The target is 4-diphosphocytidyl-2-C-methyl-D-erythritol kinase from Carboxydothermus hydrogenoformans.

Target sequence: MLIFAPAKINLTLDILGKRPDGYHELWSVMQAITLGDLVEIEPAEGINLRVVGADLPVDSTNIAFKAVQALRAATGKAIGASITIRKKIPLEAGLAGGSADGAAVLYGLNKLYNLNLSQEELLEIGAKISADIPFCLTGGTALVQGIGEKVKKLPPLKKGYFVIYKPPFGISTKEAYLRLAGKDLTKEHPDREKILKALGKENLEDLGKFLKNLLEISALEINPEIYKYKNELLNLKPLGVLMSGSGSALFALTENLKKAKEIYYQLTLPGQKFIVRPYAAGPTCLKL

Starting minibinder sequence: MDNSSSSKLGFSNPQEALDYVKKALKEGLLSADKFFVMLAAIAIIGALTGQKEEAKKAAKEVIKLFKEKYDMKDKEDDIELFKSQFNL

Folding the sequences together gives this model.
């Protein structure tokens, strides 16, 4: 079985506060994109995991390994798999590459073994593994609340292009959240009504205006070099620029491919760059 | 279960992916909306297996096959984007 595992970006990321369990309450509009990994899954007795194109652990610390274990626990079945992940999603980028792969494994094994788990059951299982898996299972355009487990589908974004710009450094997600603590963020919260309205109308100019990510505040403190990348994008006059998740990847929204190419070829700083589109699905079976 | 006799579920090289696309299009198993992901798969396999030229050939043929079967006018920008990103 061959599965396409799409990455995500955050069009909005609002943080409402820290919960008693140590997680943060979120309000985020997430968007699946056409950048993704390939996940190959075959029946096997144990859990055999390979990663090609990146240096990642293939043991029980890997989200894809945890996904098999979670299905075993949820079903009581001795589920095994031979899994090969062909990585294209940059690591530590705020693009949910690990969670995309974990979601693909949940989706794929449910299908491969005819487990007949509902989407809701997969989301519940996924939420215990990683906060981003529930969105990665859903794909398209969605509102995400709670710690990541409350996913509501929105009308899919079909227009526009994103230029992804990944600096060669990462930003610690834990440190990004810690540095928001004690800050006065009353003026920094996104306009929820305006961004939802822009999405519903597919008004890309308004969407670009209302892009907001509270973690940019702390990310700029942790590594000010991300500001050079953001300014390079802003100077090329896209419809909007935002950091995805806790970073370090940024994206620029454009109305057409011509503008996306103009930006892409004028970027000069070290790192990775991609031109991508909105993707309307989550994990996608390419071959059974 | 006899896994030693099971078919491969993924692609080992770009030509194997092309052969699948030819068969799947004839059998009506690939819709037009799978176009981009199939090209992305071929490009990823080619890059990771060191078969970049074989991936280019396979991708050009996949583009041709989808254009012969479907109206691809609404995907011309996606085709151009793919060619520029994967040196096709």
């Amino acid at each position: 079985m061959l599965i396409f595992a799409p990455a995500k970006i955050n069009l909005t990321l609002d943080i409402l506060g820290k919960r008693p369990d140590g997680y943060h309450e979120l309000w985020s509009v997430m968007q699946a994109i056409t950048l993704g990994d390939l996940v190959e899954i075959e029946p096997a007795e144990g859990i055999n995991l390979r990663v090609v194109g990146a240096d990642l652990p293939v043991d029980s610390t890997n989200i894809a390994f945890k996904a098999v274990q979670a299905l075993r626990a949820a079903t009581g079945k001795a589920i095994g798999a031979s899994i090969t992940i062909r990585k294209k999603i940059p690591l530590e980028a705020g693009l949910a590459g690990g969670s995309a792969d974990g979601a693909a494994v949940l989706y794929g094994l449910n299908k491969l073994y005819n487990l007949n788990l509902s989407q809701e059951e997969l989301l519940e299982i996924g939420a215990k593994i990683s906060a981003d898996i529930p969105f990665c299972l859903t794909g398209g355009t969605a509102l995400v609340q709670g710690i990541g487990e409350k996913v509501k589908k929105l009308p899919p974004l079909k227009k526009g292009y994103f230029v992804i710009y990944k600096p060669p450094f990462g930003i610690s997600t834990k440190e990004a959240y810690l540095r928001l603590a004690g800050k006065d963020l009353t003026k920094e919260h996104p306009d929820r009504e305006k961004i939802l309205k822009a999405l519903g109308k597919e008004n890309l100019e308004d969407l670009g205006k209302f892009l907001k990510n509270l973690l940019e505040i702390s990310a700029l403190e942790i590594n000010p070099e991300i500001y050079k990348y953001k300014n390079e994008l802003l100077n090329l006059k896209p419809l909007g620029v935002l950091m995805s998740g806790s970073g370090s990847a940024l994206f620029a929204l454009t109305e057409n491919l011509k503008k996306a190419k103009e930006i892409y070829y004028q970027l000069t700083l070290p790192g990775q760059k991609f031109i991508v589109r909105p993707y309307a699905a989550g994990p996608t079976c390419l071959k059974l | 279960m006899d896994n030693s006799s099971s078919s491969k579920l993924g692609f080992s090289n770009p030509q194997e992916a092309l052969d699948y696309v030819k068969k799947a299009l004839k059998e009506g198993l690939l819709s037009a909306d799978k176009f981009f992901v199939m090209l992305a798969a071929i490009a990823i396999i080619g890059a990771l297996t060191g078969q970049k030229e074989e991936a280019k050939k396979a991708a050009k043929e996949v583009i041709k096959l989808f254009k012969e079967k479907y109206d691809m006018k609404d995907k011309e920008d996606d085709i151009e984007l793919f060619k520029s990103q994967f040196n096709l």

All structures and binding changes described here are computed predictions, not laboratory measurements.

## Asp78Met

What happens when Asp78, in the binder's fourth helix, becomes methionine?

Predicted binding is greatly reduced. Asp78 forms a salt bridge with target Arg277, whereas the Met78 variant cannot be placed reliably on the target. Methionine carries no charge, so losing the ion pair is the likely cause. The starting design remains the baseline.

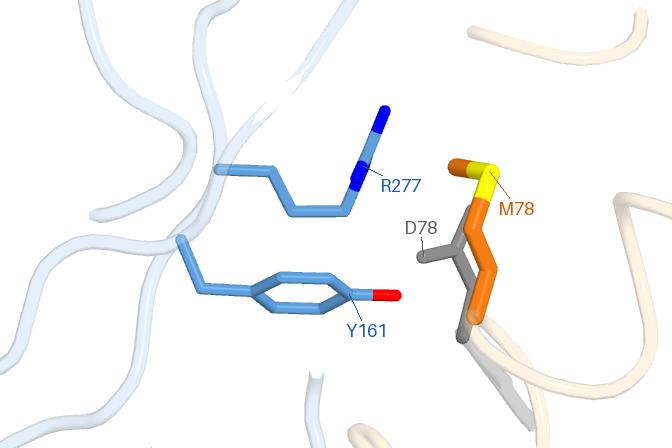
Asp78Met beside target Tyr161 and Arg277, with the old side chain in gray, the new one in orange and target residues in blue. Only one of the repeated predictions is pictured each time, with dashes for its possible hydrogen bonds; only those that persist from model to model count as bonds in the text.

## Lys34Gln

How does glutamine fare in place of Lys34, in the binder's second helix?

Predicted binding is essentially unchanged, and the baseline stays. Lys34 rests against target Thr284 and hydrogen-bonds to the backbone of target Cys285. Gln34 keeps only the hydrogen bond, suggesting that the positive charge is dispensable. Elsewhere, the backbones of binder Leu9 and Gly10 gain hydrogen bonds to target Glu40, while binder Glu80 loses its salt bridge with target Lys261.

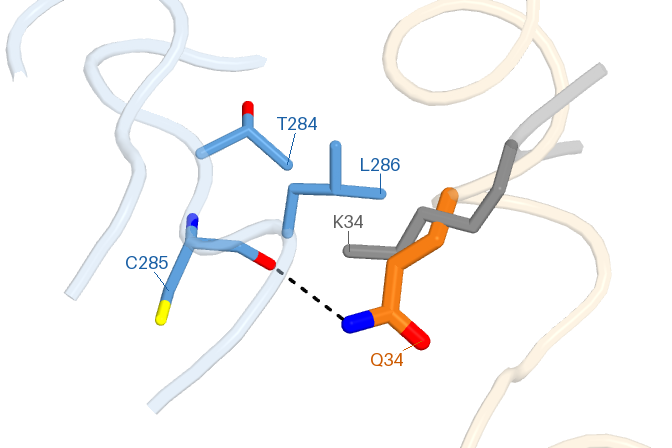
Lys34Gln with target Thr284, Cys285 and Leu286.

## Ile45Lys

What does Ile45Lys do, farther along the same helix?

The calculation strongly disfavors it. Binder Ile45 makes a hydrophobic contact with Leu38, on a target strand, and with lysine no dependable binding arrangement emerges. Burying a charge against leucine probably costs too much.

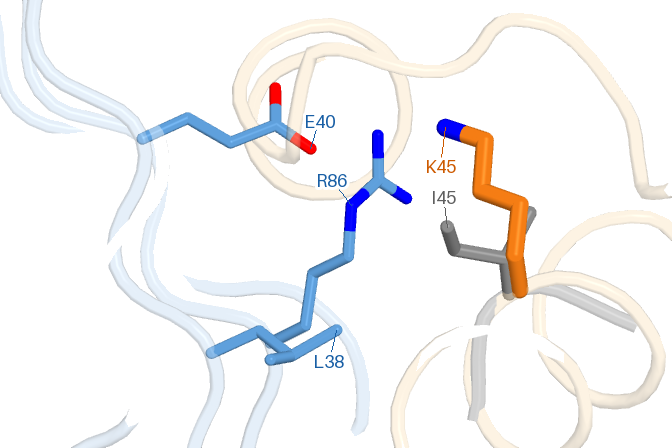
Ile45Lys, overlaid on the baseline pose, with target Leu38, Glu40 and Arg86.

## Ala41Lys

How does the complex respond to Ala41Lys, one helical turn earlier in the binder?

Predicted affinity decreases sharply. Binder Ala41 also lies against target Leu38, and the lysine variant's position on the target is uncertain. Added length, added charge or both could disrupt this close nonpolar contact.

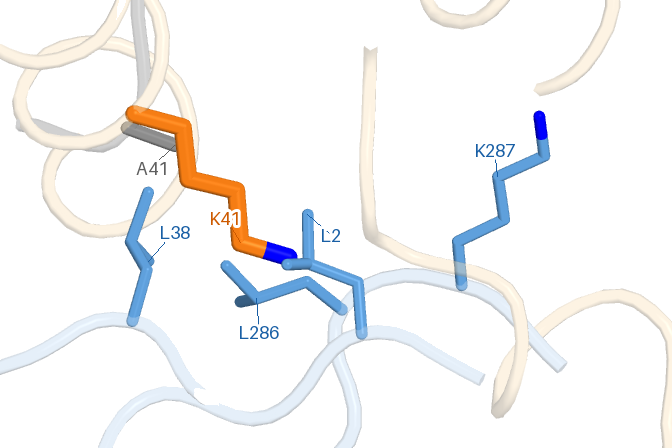
Ala41Lys, overlaid on the baseline pose, with target Leu2, Leu38, Leu286 and Lys287.

## Lys34Leu

What if binder Lys34 becomes leucine?

Predicted binding is much weaker, and no well-defined complex results. Unlike lysine and glutamine, leucine has no side-chain donor for the hydrogen bond to the backbone of target Cys285. Together, the variants suggest that this bond is the position's main contribution.

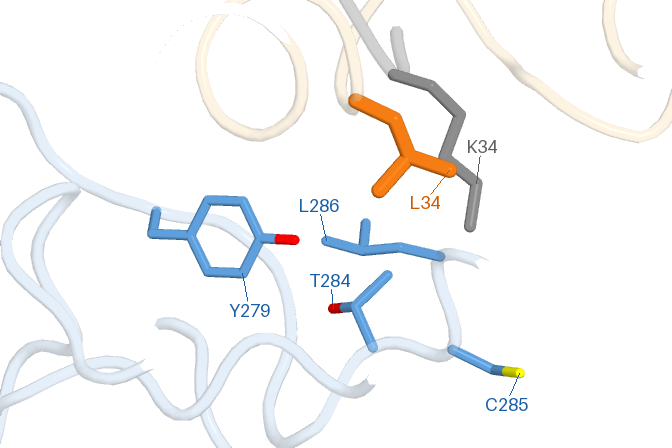
Lys34Leu with target Tyr279, Thr284, Cys285 and Leu286.

## Ala41Phe

What is the effect of phenylalanine in place of binder Ala41?

It is predicted to destabilize the complex severely. Alanine fits against target Leu38, but phenylalanine leaves the binder without a reliable placement. Since a hydrophobic ring and a charged lysine both fare badly, limited space is the simplest explanation.

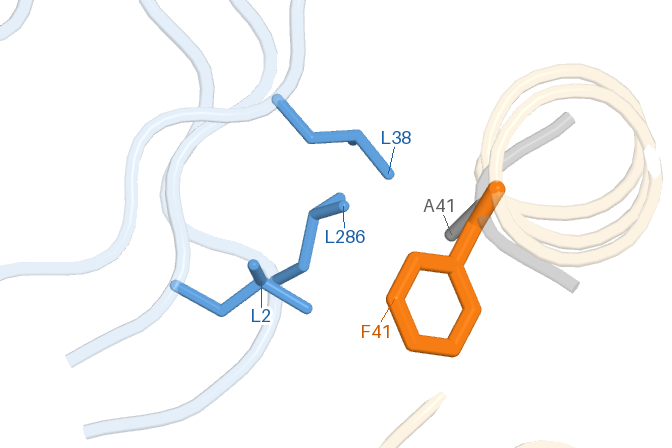
Ala41Phe among target Leu2, Leu38 and Leu286.

## Val37Tyr

How does Val37Tyr, in the binder's second helix, compare with the baseline?

Predicted binding is reduced. Val37 touches target Phe4 and Leu286. Tyrosine keeps both contacts, reaches target Tyr279 and Thr284, and hydrogen-bonds to Tyr279. These additions do not explain the decline, though the ring may be too bulky to fit comfortably.

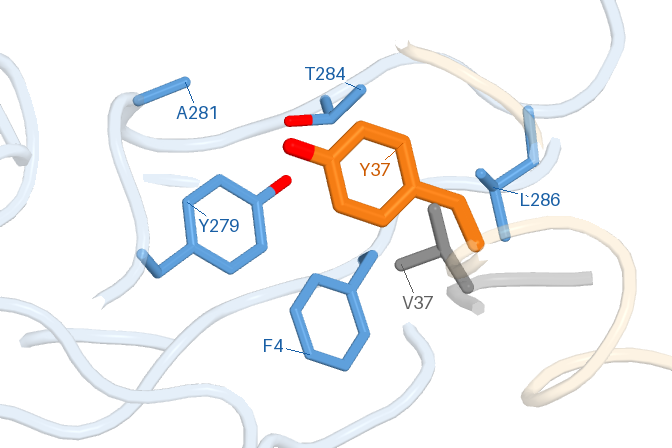
Val37Tyr with target Phe4, Tyr279, Thr284 and Leu286.

## Val37Trp

What happens with tryptophan in place of binder Val37?

Predicted affinity decreases. Trp37 reaches the same target residues as tyrosine and also hydrogen-bonds to Tyr279, but the binder shifts. Binder Asp78 gains a hydrogen bond to target Tyr161, while binder Phe11 and Ala41 lose touch with target Leu2 and Leu38, respectively. A large ring seems to gain local contacts at the expense of the overall fit.

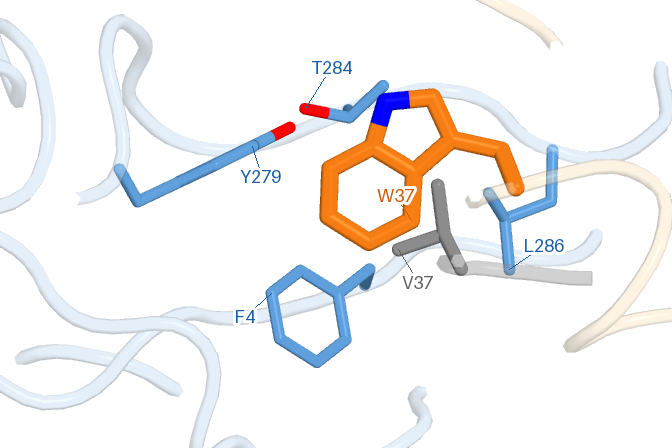
Val37Trp with target Phe4, Tyr279, Thr284 and Leu286.

## Asp78Lys

What follows from reversing a binder charge with Asp78Lys?

This mutation is heavily disfavored by the calculation, and its bound geometry is uncertain. It replaces the salt-bridge partner of target Arg277 with a like charge that probably repels it. As with methionine, the result points to a need for an acid here.

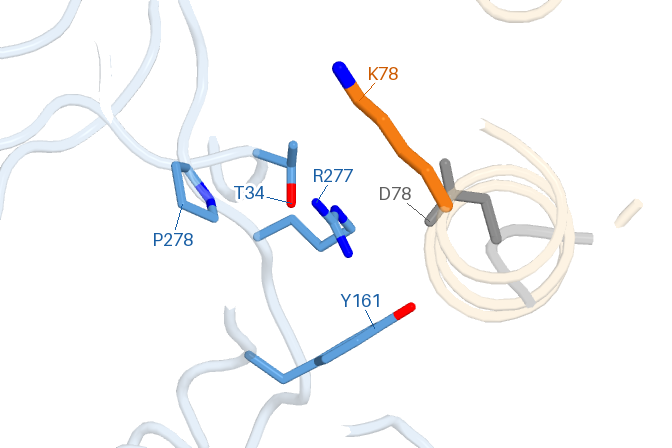
Asp78Lys with target Thr34, Tyr161, Arg277 and Pro278.

## Lys8Leu

What does Lys8Leu do in the loop near the binder's N-terminus?

Predicted binding is far weaker. Lys8 only grazes target Glu42 and Lys287, yet the leucine variant cannot be positioned with confidence. Lost attraction to Glu42 may contribute, but such slight contacts do not account for so large an effect.

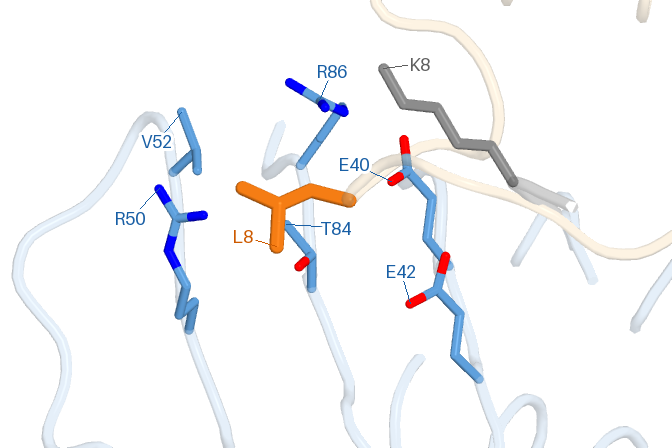
Lys8Leu, overlaid on the baseline pose, with target residues including Glu40, Glu42 and Arg86.

## Asp77Arg

How does Asp77Arg fare in the binder's fourth helix?

Predicted affinity decreases steeply. Asp77 makes only marginal contact with target Tyr161 and Leu257, and the arginine variant yields no trustworthy arrangement to compare. The contacts leave the cause open, though a positive charge might disturb the neighboring pair of binder Asp78 and target Arg277.

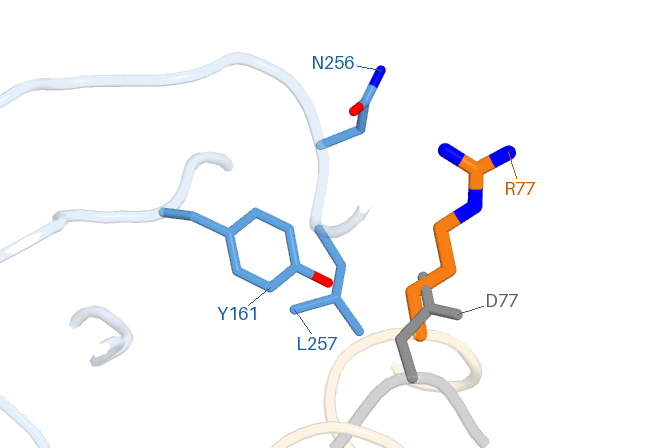
Asp77Arg with target Tyr161, Asn256 and Leu257.

## Leu9Ala

What happens when Leu9, in the binder's N-terminal loop, becomes alanine?

Predicted binding is greatly improved. Leu9 lies against target Met1 and Glu42. Ala9 retains both, adds target Glu40 and hydrogen-bonds through its backbone to Glu42. The backbone of binder Lys8 also gains a hydrogen bond to target Lys287. A smaller side chain plausibly lets the loop settle closer to the target's strands. This variant becomes the baseline.

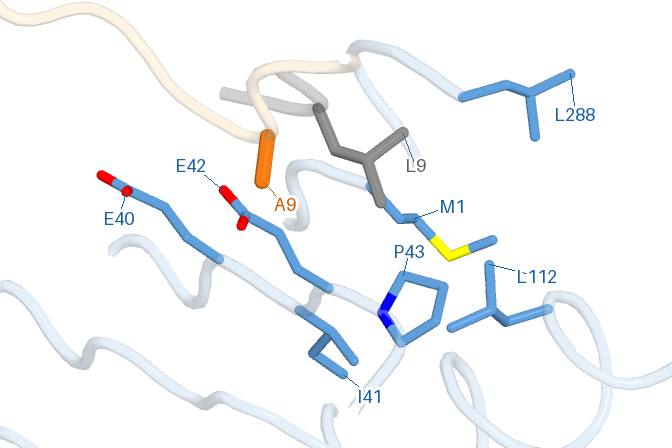
Leu9Ala with target residues including Met1, Glu40 and Glu42.

## Tyr20Glu

With Ala9 in place, what is the effect of Tyr20Glu in the binder's first helix?

It is predicted to destabilize the complex substantially and is not kept. Tyr20 touches target Lys287 and hydrogen-bonds to the backbone of target Leu286. Glu20 keeps the contact but loses the bond, and forms no salt bridge with Lys287 despite its charge. Binder Lys8 also loses its new hydrogen bond, and binder Phe36 and Ser84 part from target Thr34 and Lys261, respectively. Tyrosine's reach and hydroxyl donor probably help hold the binder in position.

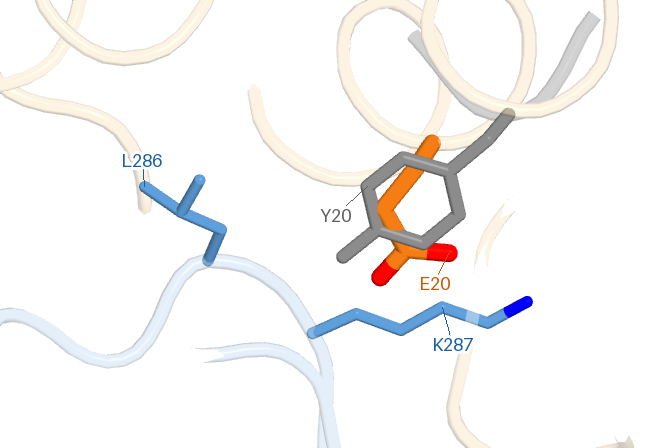
Tyr20Glu beside target Leu286 and Lys287.

## Val37Pro

How does proline compare with binder Val37?

Predicted binding is stronger. In this baseline Val37 touches target Phe4, Tyr279 and Leu286, and so does Pro37, so the local contacts do not explain the gain. Unlike the aromatic replacements, proline is compact, and it may suit this early part of the helix.

Elsewhere, binder Tyr20 and Asp77 gain packing contacts with target Leu286 and Arg277, respectively. Binder Ser84 exchanges packing for a hydrogen bond with target Lys261, while binder Leu81 leaves target Leu257. Val37Pro joins Leu9Ala in the baseline.

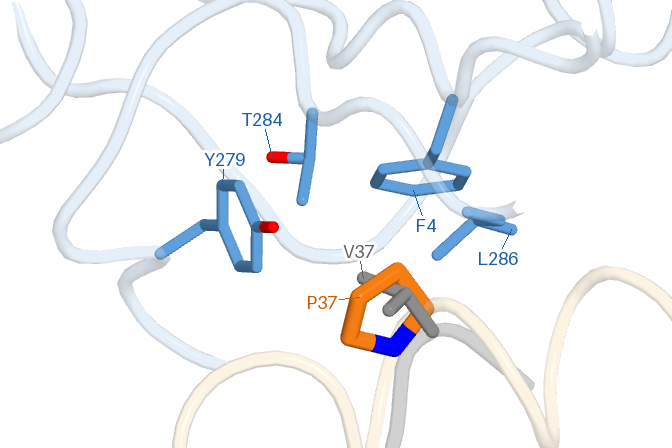
Val37Pro with target Phe4, Tyr279, Thr284 and Leu286.

## Phe36Val

What does Phe36Val do at the adjacent binder position?

Predicted affinity increases. Phe36 contacts target Thr34, while the smaller Val36 meets both Thr34 and Tyr279. Binder Ile44 now reaches target Asp37, and the backbone of binder Asp77 hydrogen-bonds to target Tyr161. In exchange, binder Leu48 loses contact with target Val52, and binder Gln85 loses its hydrogen bond to the backbone of target Ile275. Removing the ring may let the helix sit more snugly. The mutation is kept.

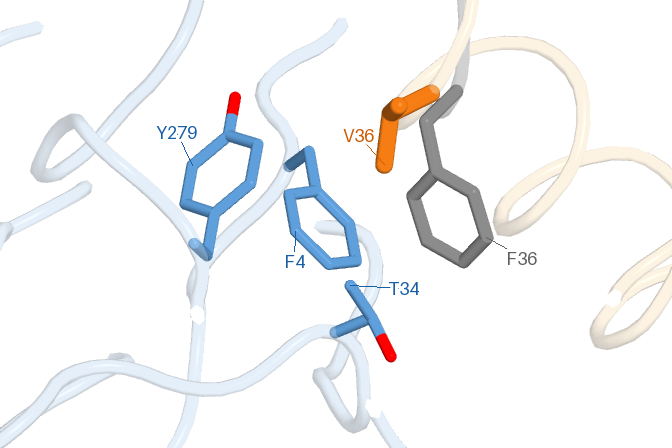
Phe36Val with target Phe4, Thr34 and Tyr279.

## What the predictions favor

The best design combines Leu9Ala, Phe36Val and Val37Pro, and its predicted binding is far stronger than that of the starting design.

Final sequence: MDNSSSSKAGFSNPQEALDYVKKALKEGLLSADKFVPMLAAIAIIGALTGQKEEAKKAAKEVIKLFKEKYDMKDKEDDIELFKSQFNL

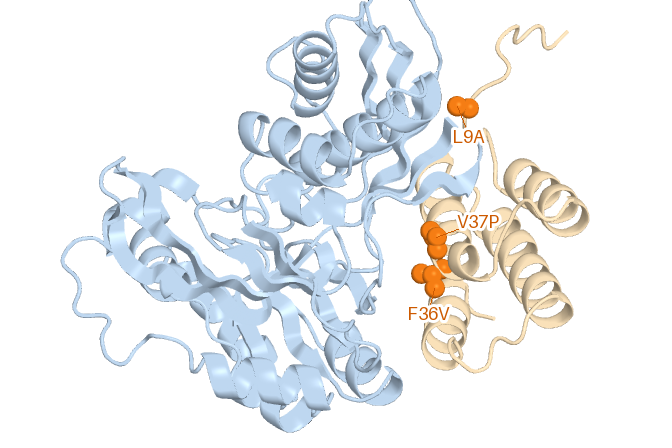
The final complex, with the target in pale blue, the binder in pale orange and the side chains that differ from the start as orange spheres.

The predictions favor a compact, nonpolar face on the binder's second helix. Val36 and Pro37 fit the target surface around Thr34, Phe4, Tyr279 and Leu286, while the binder's small Ala41 and hydrophobic Ile45 cover target Leu38.

Around that core, they favor hydrogen-bond donors that reach the target's backbone: tyrosine at binder position 20, and lysine or glutamine at 34. They also favor aspartates at binder positions 77 and 78, both paired with target Arg277 in the final complex, and a binder loop with lysine at 8 and a small residue at 9.

On the binder, the calculations argue against aromatic bulk at 36, 37 or 41, positive charge at 41, 45, 77 or 78, glutamate at 20, and nonpolar replacements at 8, 34 or 78.